# Fitting a nanobody to a bacterial DUF5678 domain

How can a binder grip a surface that mixes acidic side chains, exposed backbone and nonpolar patches? Polar groups need new partners when they lose their water, while nonpolar ones need a close fit. This site on a bacterial DUF5678 domain-containing protein poses both problems.

Target sequence: MEKVSLEQAKRQYAGQWLAFLVTEETPTGELLGHLIAHNRDRKELHRELRKRKVTKAYVTFAGPVVKPGYVVIL

Starting nanobody: EVQLVESGGGLVQPGGSLTLSCAASGFVSSFFARAWYRQAPGKKRELVAGIDGRGNAEYMDSVKGRFTISRDNAKNSVYLQMNSLRAEDTAVYYCATRAQEDYNLYTVWGQGTLVTVSS

The predicted pose of the binder on its target:
Amino acid sequence: MEKVSLEQAKRQYAGQWLAFLVTEETPTGELLGHLIAHNRDRKELHRELRKRKVTKAYVTFAGPVVKPGYVVIL
Amino acid sequence: EVQLVESGGGLVQPGGSLTLSCAASGFVSSFFARAWYRQAPGKKRELVAGIDGRGNAEYMDSVKGRFTISRDNAKNSVYLQMNSLRAEDTAVYYCATRAQEDYNLYTVWGQGTLVTVSS
Repeated sequence: MEKVSLEQAKRQYAGQWLAFLVTEETPTGELLGHLIAHNRDRKELHRELRKRKVTKAYVTFAGPVVKPGYVVIL
Repeated sequence: EVQLVESGGGLVQPGGSLTLSCAASGFVSSFFARAWYRQAPGKKRELVAGIDGRGNAEYMDSVKGRFTISRDNAKNSVYLQMNSLRAEDTAVYYCATRAQEDYNLYTVWGQGTLVTVSS
């Protein structure tokens, strides 16, 4: 299993929507887990998640956001 | 809606001790870490201590050995034992956790409890 931090994934895919499986939160509040999918288009990201039958993922934008990310339950 | 309420702050002499408590109303998963932050006047809010869902703790360097974070998942509570207090520890202390409501994942902050360390 390839585990990365959410912040690392946001730096790698700046300007894209990310679907991230959170597996840990460190004592300092860092979210760790697996990047499931990424796409510049939010609707295409959701389509991929549905096609791959992903049941739960944290969806967030890799860039400046006003609102926090959200959990998707499929 | 989750709310956090801190208590236990007050005035104490240097070298003294205080125990801060933070109780959550509503559901907060034991999966998420709990943290204590502090903010002194004119300074940025800084992480003091955090404890993950497995009970592993991390501390800022200046409090290590003096402060102890702990959690009681059954009481939905987190604690900060502060020993050997110094004037530099004077600040408003906040507890924090992540929470989920419906499809939103967010950080919940308490309103803070004032700790003053003065002769």

All structures and binding outcomes here are computed, not measured. Numbering is sequential along each chain, without an antibody scheme, and residues belong to the binder unless marked as the target's.

At the start, F31 in CDR1 lies against target V22, T23 and E24, and the A33 backbone hydrogen-bonds to target E25. Framework L47, with D52 and E58 in CDR2, covers the target's P27–T28 loop. In CDR3, R98 forms a salt bridge with target E25, Y103 meets target V71 and I73, and L105 rests on target Y58. Each trial edits the current lead, the best design so far, and is compared with it.

## Around target E25 and P27

Trial 1. What do A33->L and E58->M do to the starting design?

Prediction: Predicted binding is essentially unchanged, and neither edit is kept. L33 retains alanine's contacts with target E25 and reaches target P27, while M58 keeps target P27 but lets go of target T28. The pose shifts, trading some hydrogen bonds for others, so gains and losses may cancel.

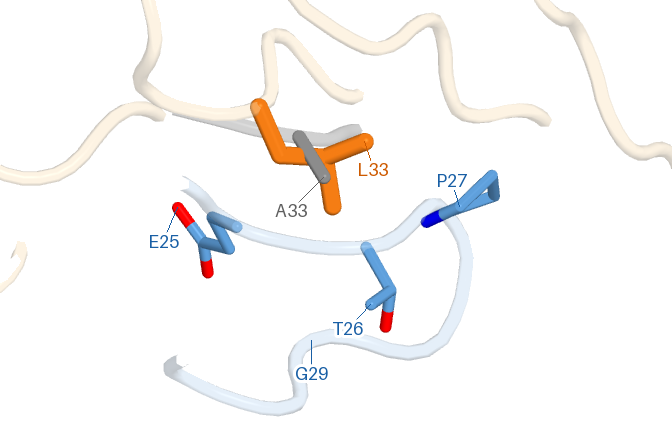
A33->L beside target E25, T26, P27 and G29, with the old side chain gray, the new one orange and target residues blue. Only one of the repeated predictions is pictured each time, with dashes for its possible hydrogen bonds; the text follows the consensus of the predictions, so the two can differ.

Trial 2. How does A57->I fare alongside L105->Q?

Prediction: The pair scores far below the current lead. A57 only grazes target P27, whereas L105 lies against target Y58. The variant has no reliable pose, so its contacts are unknown, but polar glutamine plausibly suits that aromatic surface less well than leucine.

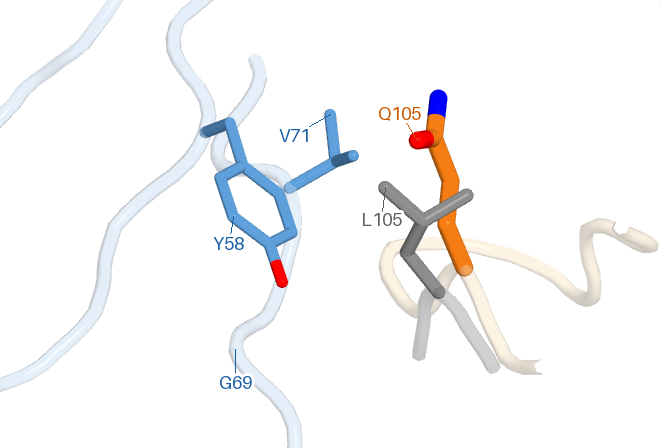
L105->Q near target Y58, G69 and V71.

Trial 3. What follows from I51->F with Y103->R?

Prediction: Predicted binding is greatly reduced. I51 has little contact with the target, but Y103 covers target V71 and I73, nonpolar neighbors that may accept a charge poorly. The variant cannot be placed with confidence, and either edit could be responsible.

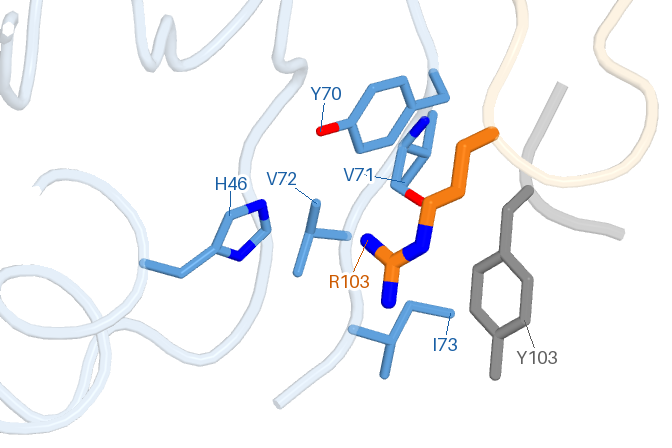
Y103->R laid onto the earlier pose, near target H46, V71 and I73.

Trial 4. What if D52->Y is combined with Y106->I?

Prediction: The modelled interaction gets weaker. D52 sits against target P27, and Y106 in CDR3 has no lasting target contact. With no dependable pose for the variant, contacts cannot explain the loss.

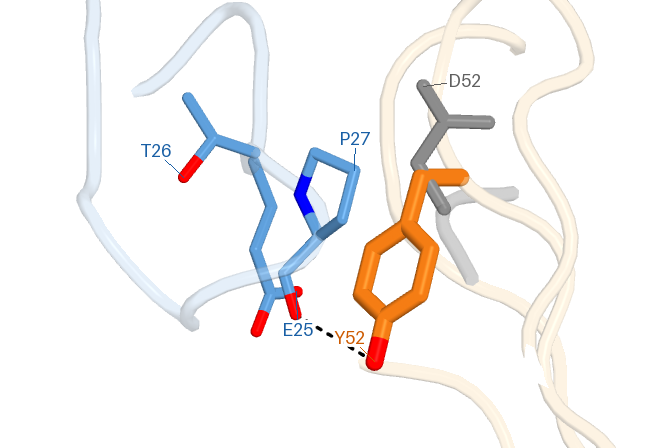
D52->Y beside target E25, T26 and P27.

Trial 5. How do D52->W and Q100->I compare with the current lead?

Prediction: They score below it. W52 spreads beyond target P27 to target E24, T26 and L32, and I100 settles against target V71, which glutamine only brushes. However, E58 loses target T28 and R98 loses target L31. Covering more surface may come at the expense of existing contacts.

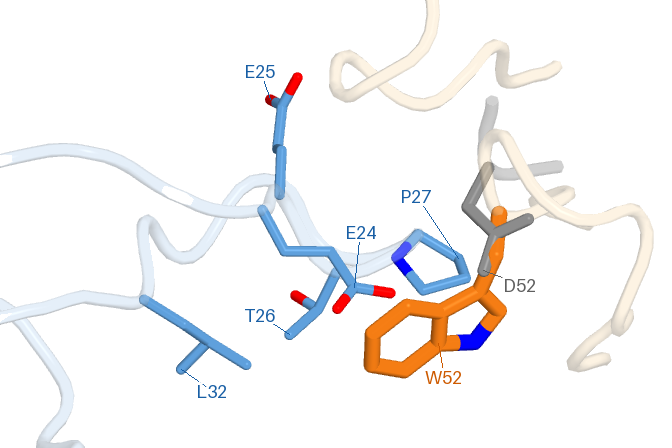
D52->W among target E24, E25, T26, P27 and L32.

Trial 6. What is the effect of D52->V with R98->Y?

Prediction: The pair is computed to be highly unfavorable. D52 touches target P27, while R98 pairs with target E25, lies along target L31 and hydrogen-bonds to the backbone of target G29. No trustworthy pose emerges. Tyrosine cannot replace the salt bridge, a likely cost, although valine may contribute.

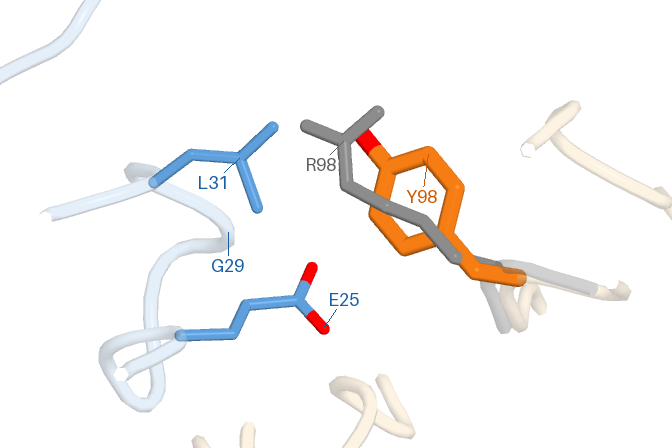
R98->Y laid onto the earlier pose, near target E25, G29 and L31.

## CDR1, CDR2 and the target's strand edge

Trial 7. What happens when CDR1 takes F31->A and A33->S?

Prediction: Predicted binding is much stronger, and this variant becomes the current lead. A31 gives up phenylalanine's contacts with target V22 and E24 but bonds backbone to backbone with target E25. S33 keeps alanine's contacts and adds hydrogen bonds to target E25 and the backbone of target T26.

The pose also shifts: F32 meets target V22, Q100 bonds to the backbone of target A57, and Y103 loses its backbone bond with target V71 and reaches target H46. Less bulk at position 31 may permit this seating, but the trial does not separate the edits.

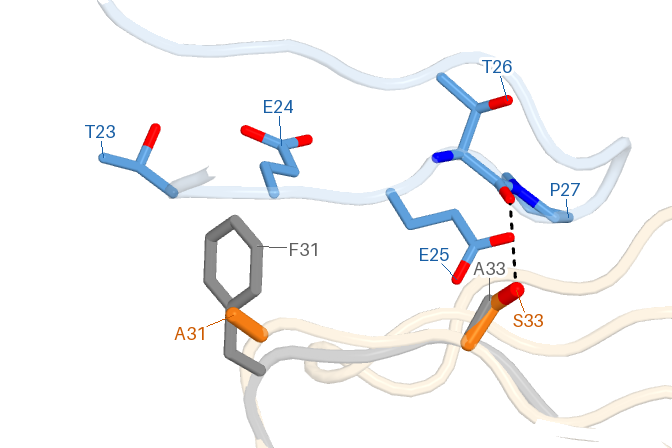
F31->A and A33->S along target T23 to P27, with the old binder laid onto the new pose.

Trial 8. Where do F32->W and G50->K leave the design?

Prediction: It scores far below the current lead. F32 rests on target V22, and G50 skims target P27. Both replacements are larger and might crowd the interface, but the variant's pose is too uncertain to show this.

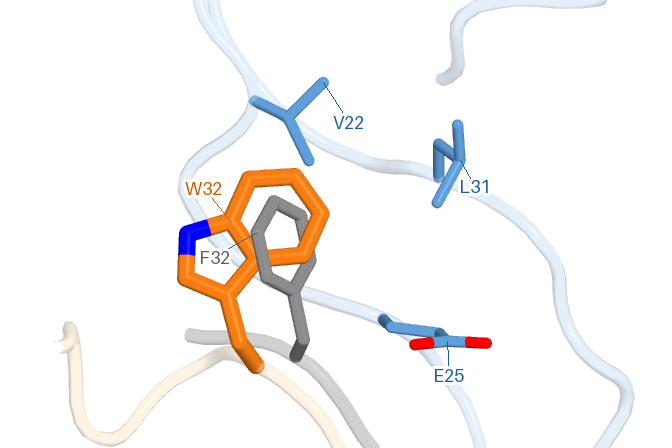
F32->W near target V22, E25 and L31.

Trial 9. What about G50->P with A57->S?

Prediction: The modelled interaction gets much weaker. P50 presses more fully on target P27 than glycine does, while S57 loses alanine's faint touch there. L47 and E58 both lose target T28, and S33 exchanges a hydrogen bond to target E25 for one to that residue's backbone. Together with trial 8, this suggests that glycine leaves useful room for the target loop.

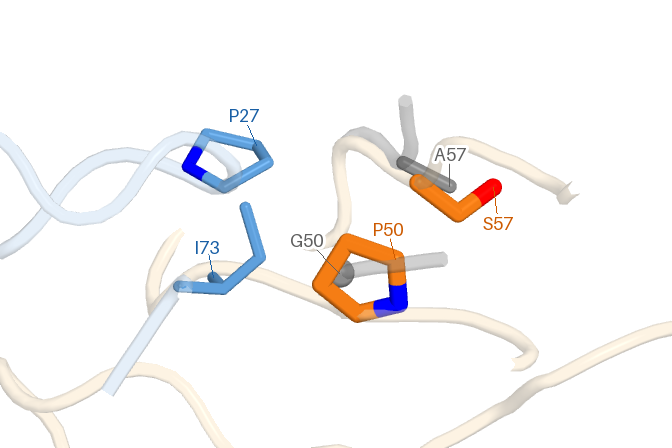
G50->P and A57->S with target P27 and I73.

## CDR3 and the neighboring loops

Trial 10. How does the design respond to D102->G and T107->I?

Prediction: Predicted binding is improved, and both edits are carried forward. D102 lightly brushes target T55, K56 and A57, whereas G102 brushes only the last. Position 107 makes no steady contact either way. The contacts do not explain the gain, though glycine may let CDR3 bend more easily.

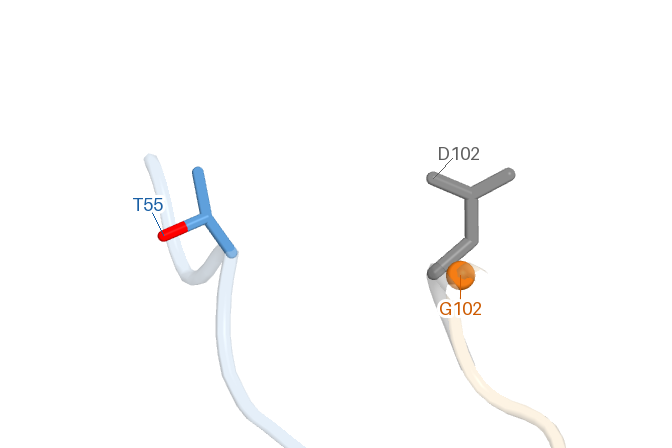
D102->G beside target T55.

Trial 11. What comes of I51->T with Y103->P?

Prediction: Predicted binding is far weaker. Position 51 stays at the fringe of target P27. In the current lead, Y103 nestles among target H46, L49, T55, A57 and V59, hydrogen-bonding to the backbones of target V54 and V59. P103 instead makes a backbone bond with target V71, and in the shifted pose A31 loses its bond to target E25. The tyrosine therefore seems to help anchor the whole arrangement.

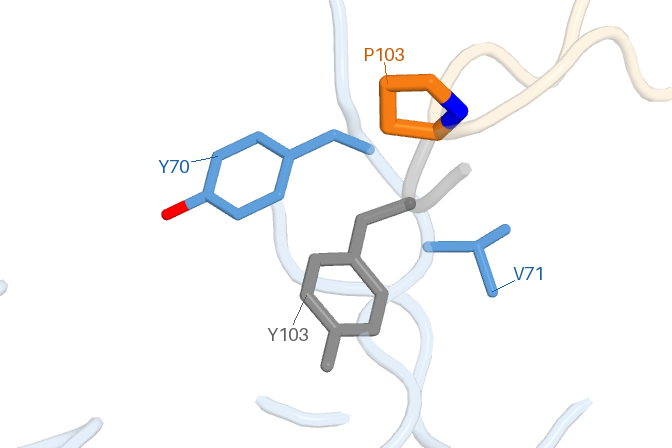
Y103->P near target Y70 and V71, with the old binder laid onto the new pose.

Trial 12. What do S33->A and A99->V do together?

Prediction: The pair is computed to be favorable and joins the current lead. A33 loses serine's extra hydrogen bonds but keeps its backbone bond and packing with target E25. Position 99 has no regular target contact before or after.

Elsewhere, G102 gains a backbone bond with target A57 as Q100 and Y103 lose their contacts there. D52 reaches target T26, and L105 reaches target L31. Valine may act indirectly through loop shape, and the serine hydroxyl appears dispensable in this setting.

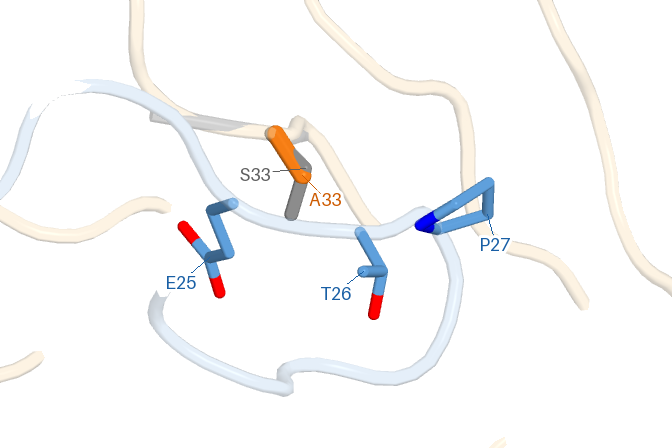
S33->A beside target E25, T26 and P27.

Trial 13. What happens with A31->F and G102->D, both starting residues?

Prediction: Predicted binding is reduced. F31 contacts target V22 and T23 but lacks alanine's backbone bond with target E25, and D102 lacks glycine's with target A57. The added packing apparently fails to repay the lost backbone pairing.

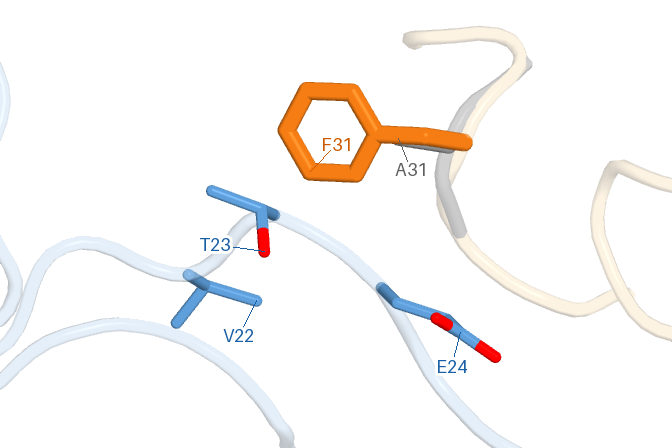
A31->F near target V22, T23 and E24.

## The target's nonpolar patches

Trial 14. How do R98->N and L105->T affect the interface?

Prediction: The variant scores far below the current lead. R98 supplies the salt bridge to target E25 and shares target L31 with L105, which also covers target Y58. No convincing pose is found, but these shorter, neutral polar residues probably sacrifice both charge pairing and nonpolar cover.

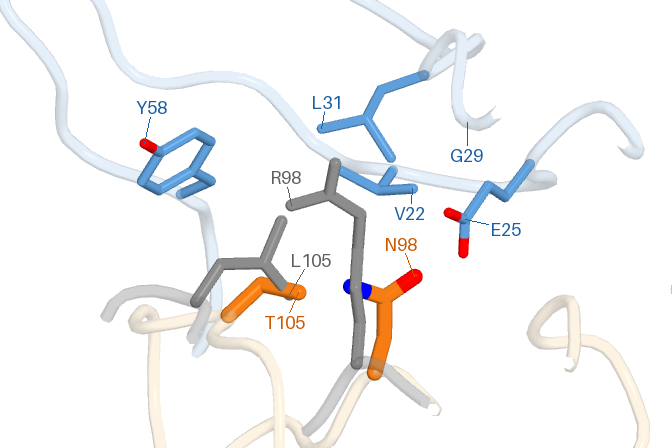
R98->N and L105->T laid onto the earlier pose, near target E25, L31 and Y58.

Trial 15. What results from A31->V with N104->T?

Prediction: Predicted binding is about the same, so the current lead stays. V31 preserves the backbone bond with target E25 and adds contact with target V22, T23 and E24. T104, like asparagine, only skims target A57 and Y58. D52 loses target T26 and L105 loses target L31, perhaps offsetting the gain.

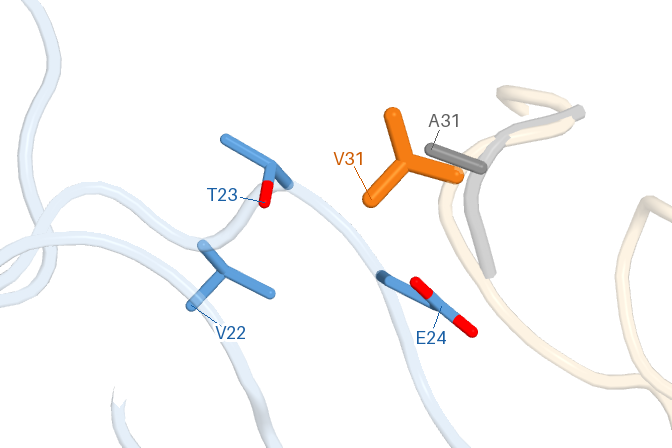
A31->V beside target V22, T23 and E24.

Trial 16. How does I51->W perform with Y103->K?

Prediction: The combination is computed to be strongly unfavorable. I51 hardly meets target P27, while Y103 fills the niche beside target H46, L49 and V59. The variant's placement is unresolved. Lysine probably cannot stand in for the ring, though tryptophan might also disturb the nanobody itself.

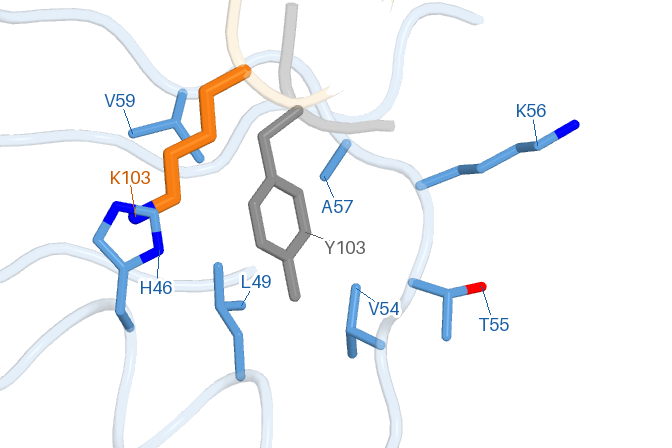
Y103->K laid onto the earlier pose, among target H46, L49, V54 and V59.

Trial 17. What is the outcome of E58->D with Y103->L?

Prediction: The modelled interaction gets weaker. The shorter D58 keeps target T28 but loses target P27. L103 retains target L49 and V59, including the backbone bond, and adds target K56 and A57. It loses target H46, V54 and T55, including the hydrogen bond to target V54. Leucine seems to do only part of tyrosine's job, although D58 may share the cost.

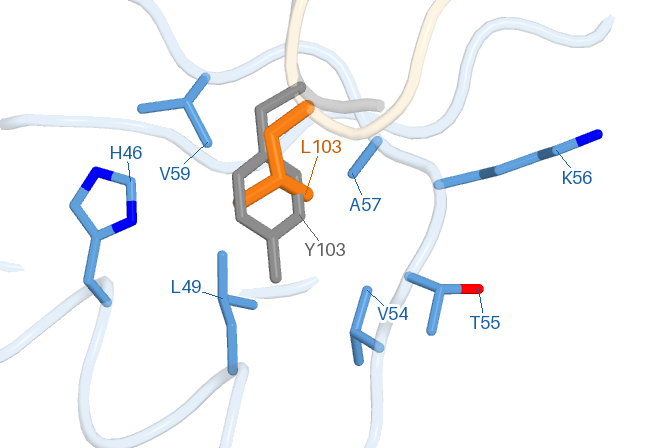
Y103->L among target H46, L49, V54, K56, A57 and V59.

Trial 18. What do A31->L and L105->Y bring?

Prediction: Predicted binding is sharply reduced. L31 in the binder touches target T23 but loses the backbone bond with target E25. Y105 keeps target Y58 and swaps target L31 for target V22, which F32 vacates. G102 also loses its bond to target A57. The larger side chains may push the paired backbones out of alignment.

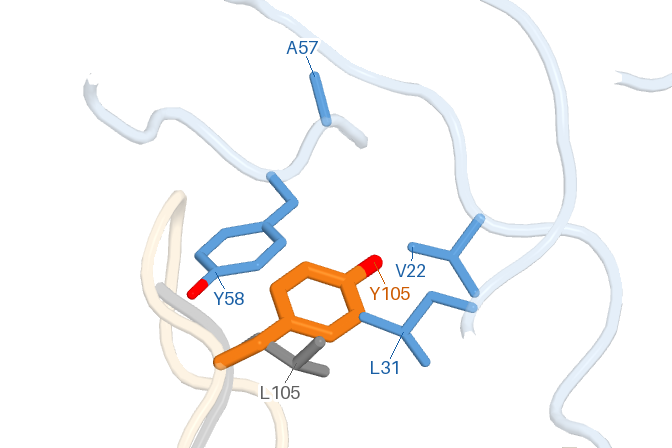
L105->Y near target V22, L31, A57 and Y58.

## The whole interface

The best design comes from trial 12. It carries F31->A, A99->V, D102->G and T107->I, with position 33 back at alanine. Its predicted binding is much stronger than the start's, and its interface is modelled with confidence.

Final nanobody: EVQLVESGGGLVQPGGSLTLSCAASGFVSSAFARAWYRQAPGKKRELVAGIDGRGNAEYMDSVKGRFTISRDNAKNSVYLQMNSLRAEDTAVYYCATRVQEGYNLYIVWGQGTLVTVSS

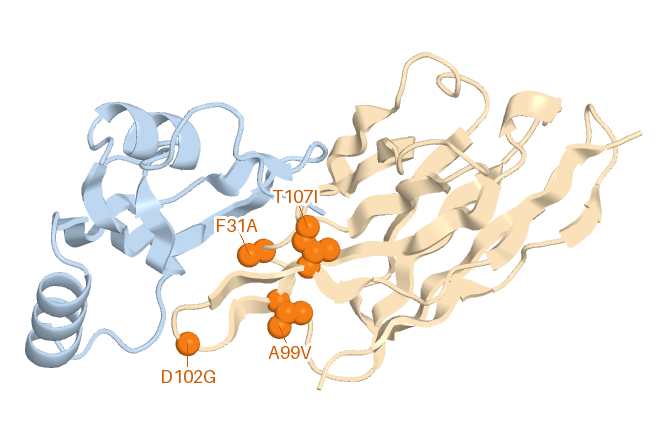
The final complex, with the target pale blue, the binder pale orange and side chains that differ from the start as orange spheres.

Because edits come in pairs, preferences at single positions remain inferences. The predictions favor backbone pairing with target E25, A57 and V59, supported by alanine at 31 (valine is tolerated), a small residue at 33 and glycine at 102. They favor arginine at 98 for the charge of target E25, and tyrosine at 103 to combine ring packing with a hydrogen bond to target V54. Phenylalanine at 32 and leucine at 105 cover target V22, L31 and Y58. Around the target's P27–T28 loop, G50 leaves room while L47, D52 and E58 make contact.

The predictions disfavor variants that replace R98 or Y103, enlarge positions 50 or 52, or put a polar or aromatic residue at 105. Above all, they discourage bulk that gains surface contact at the price of backbone pairing.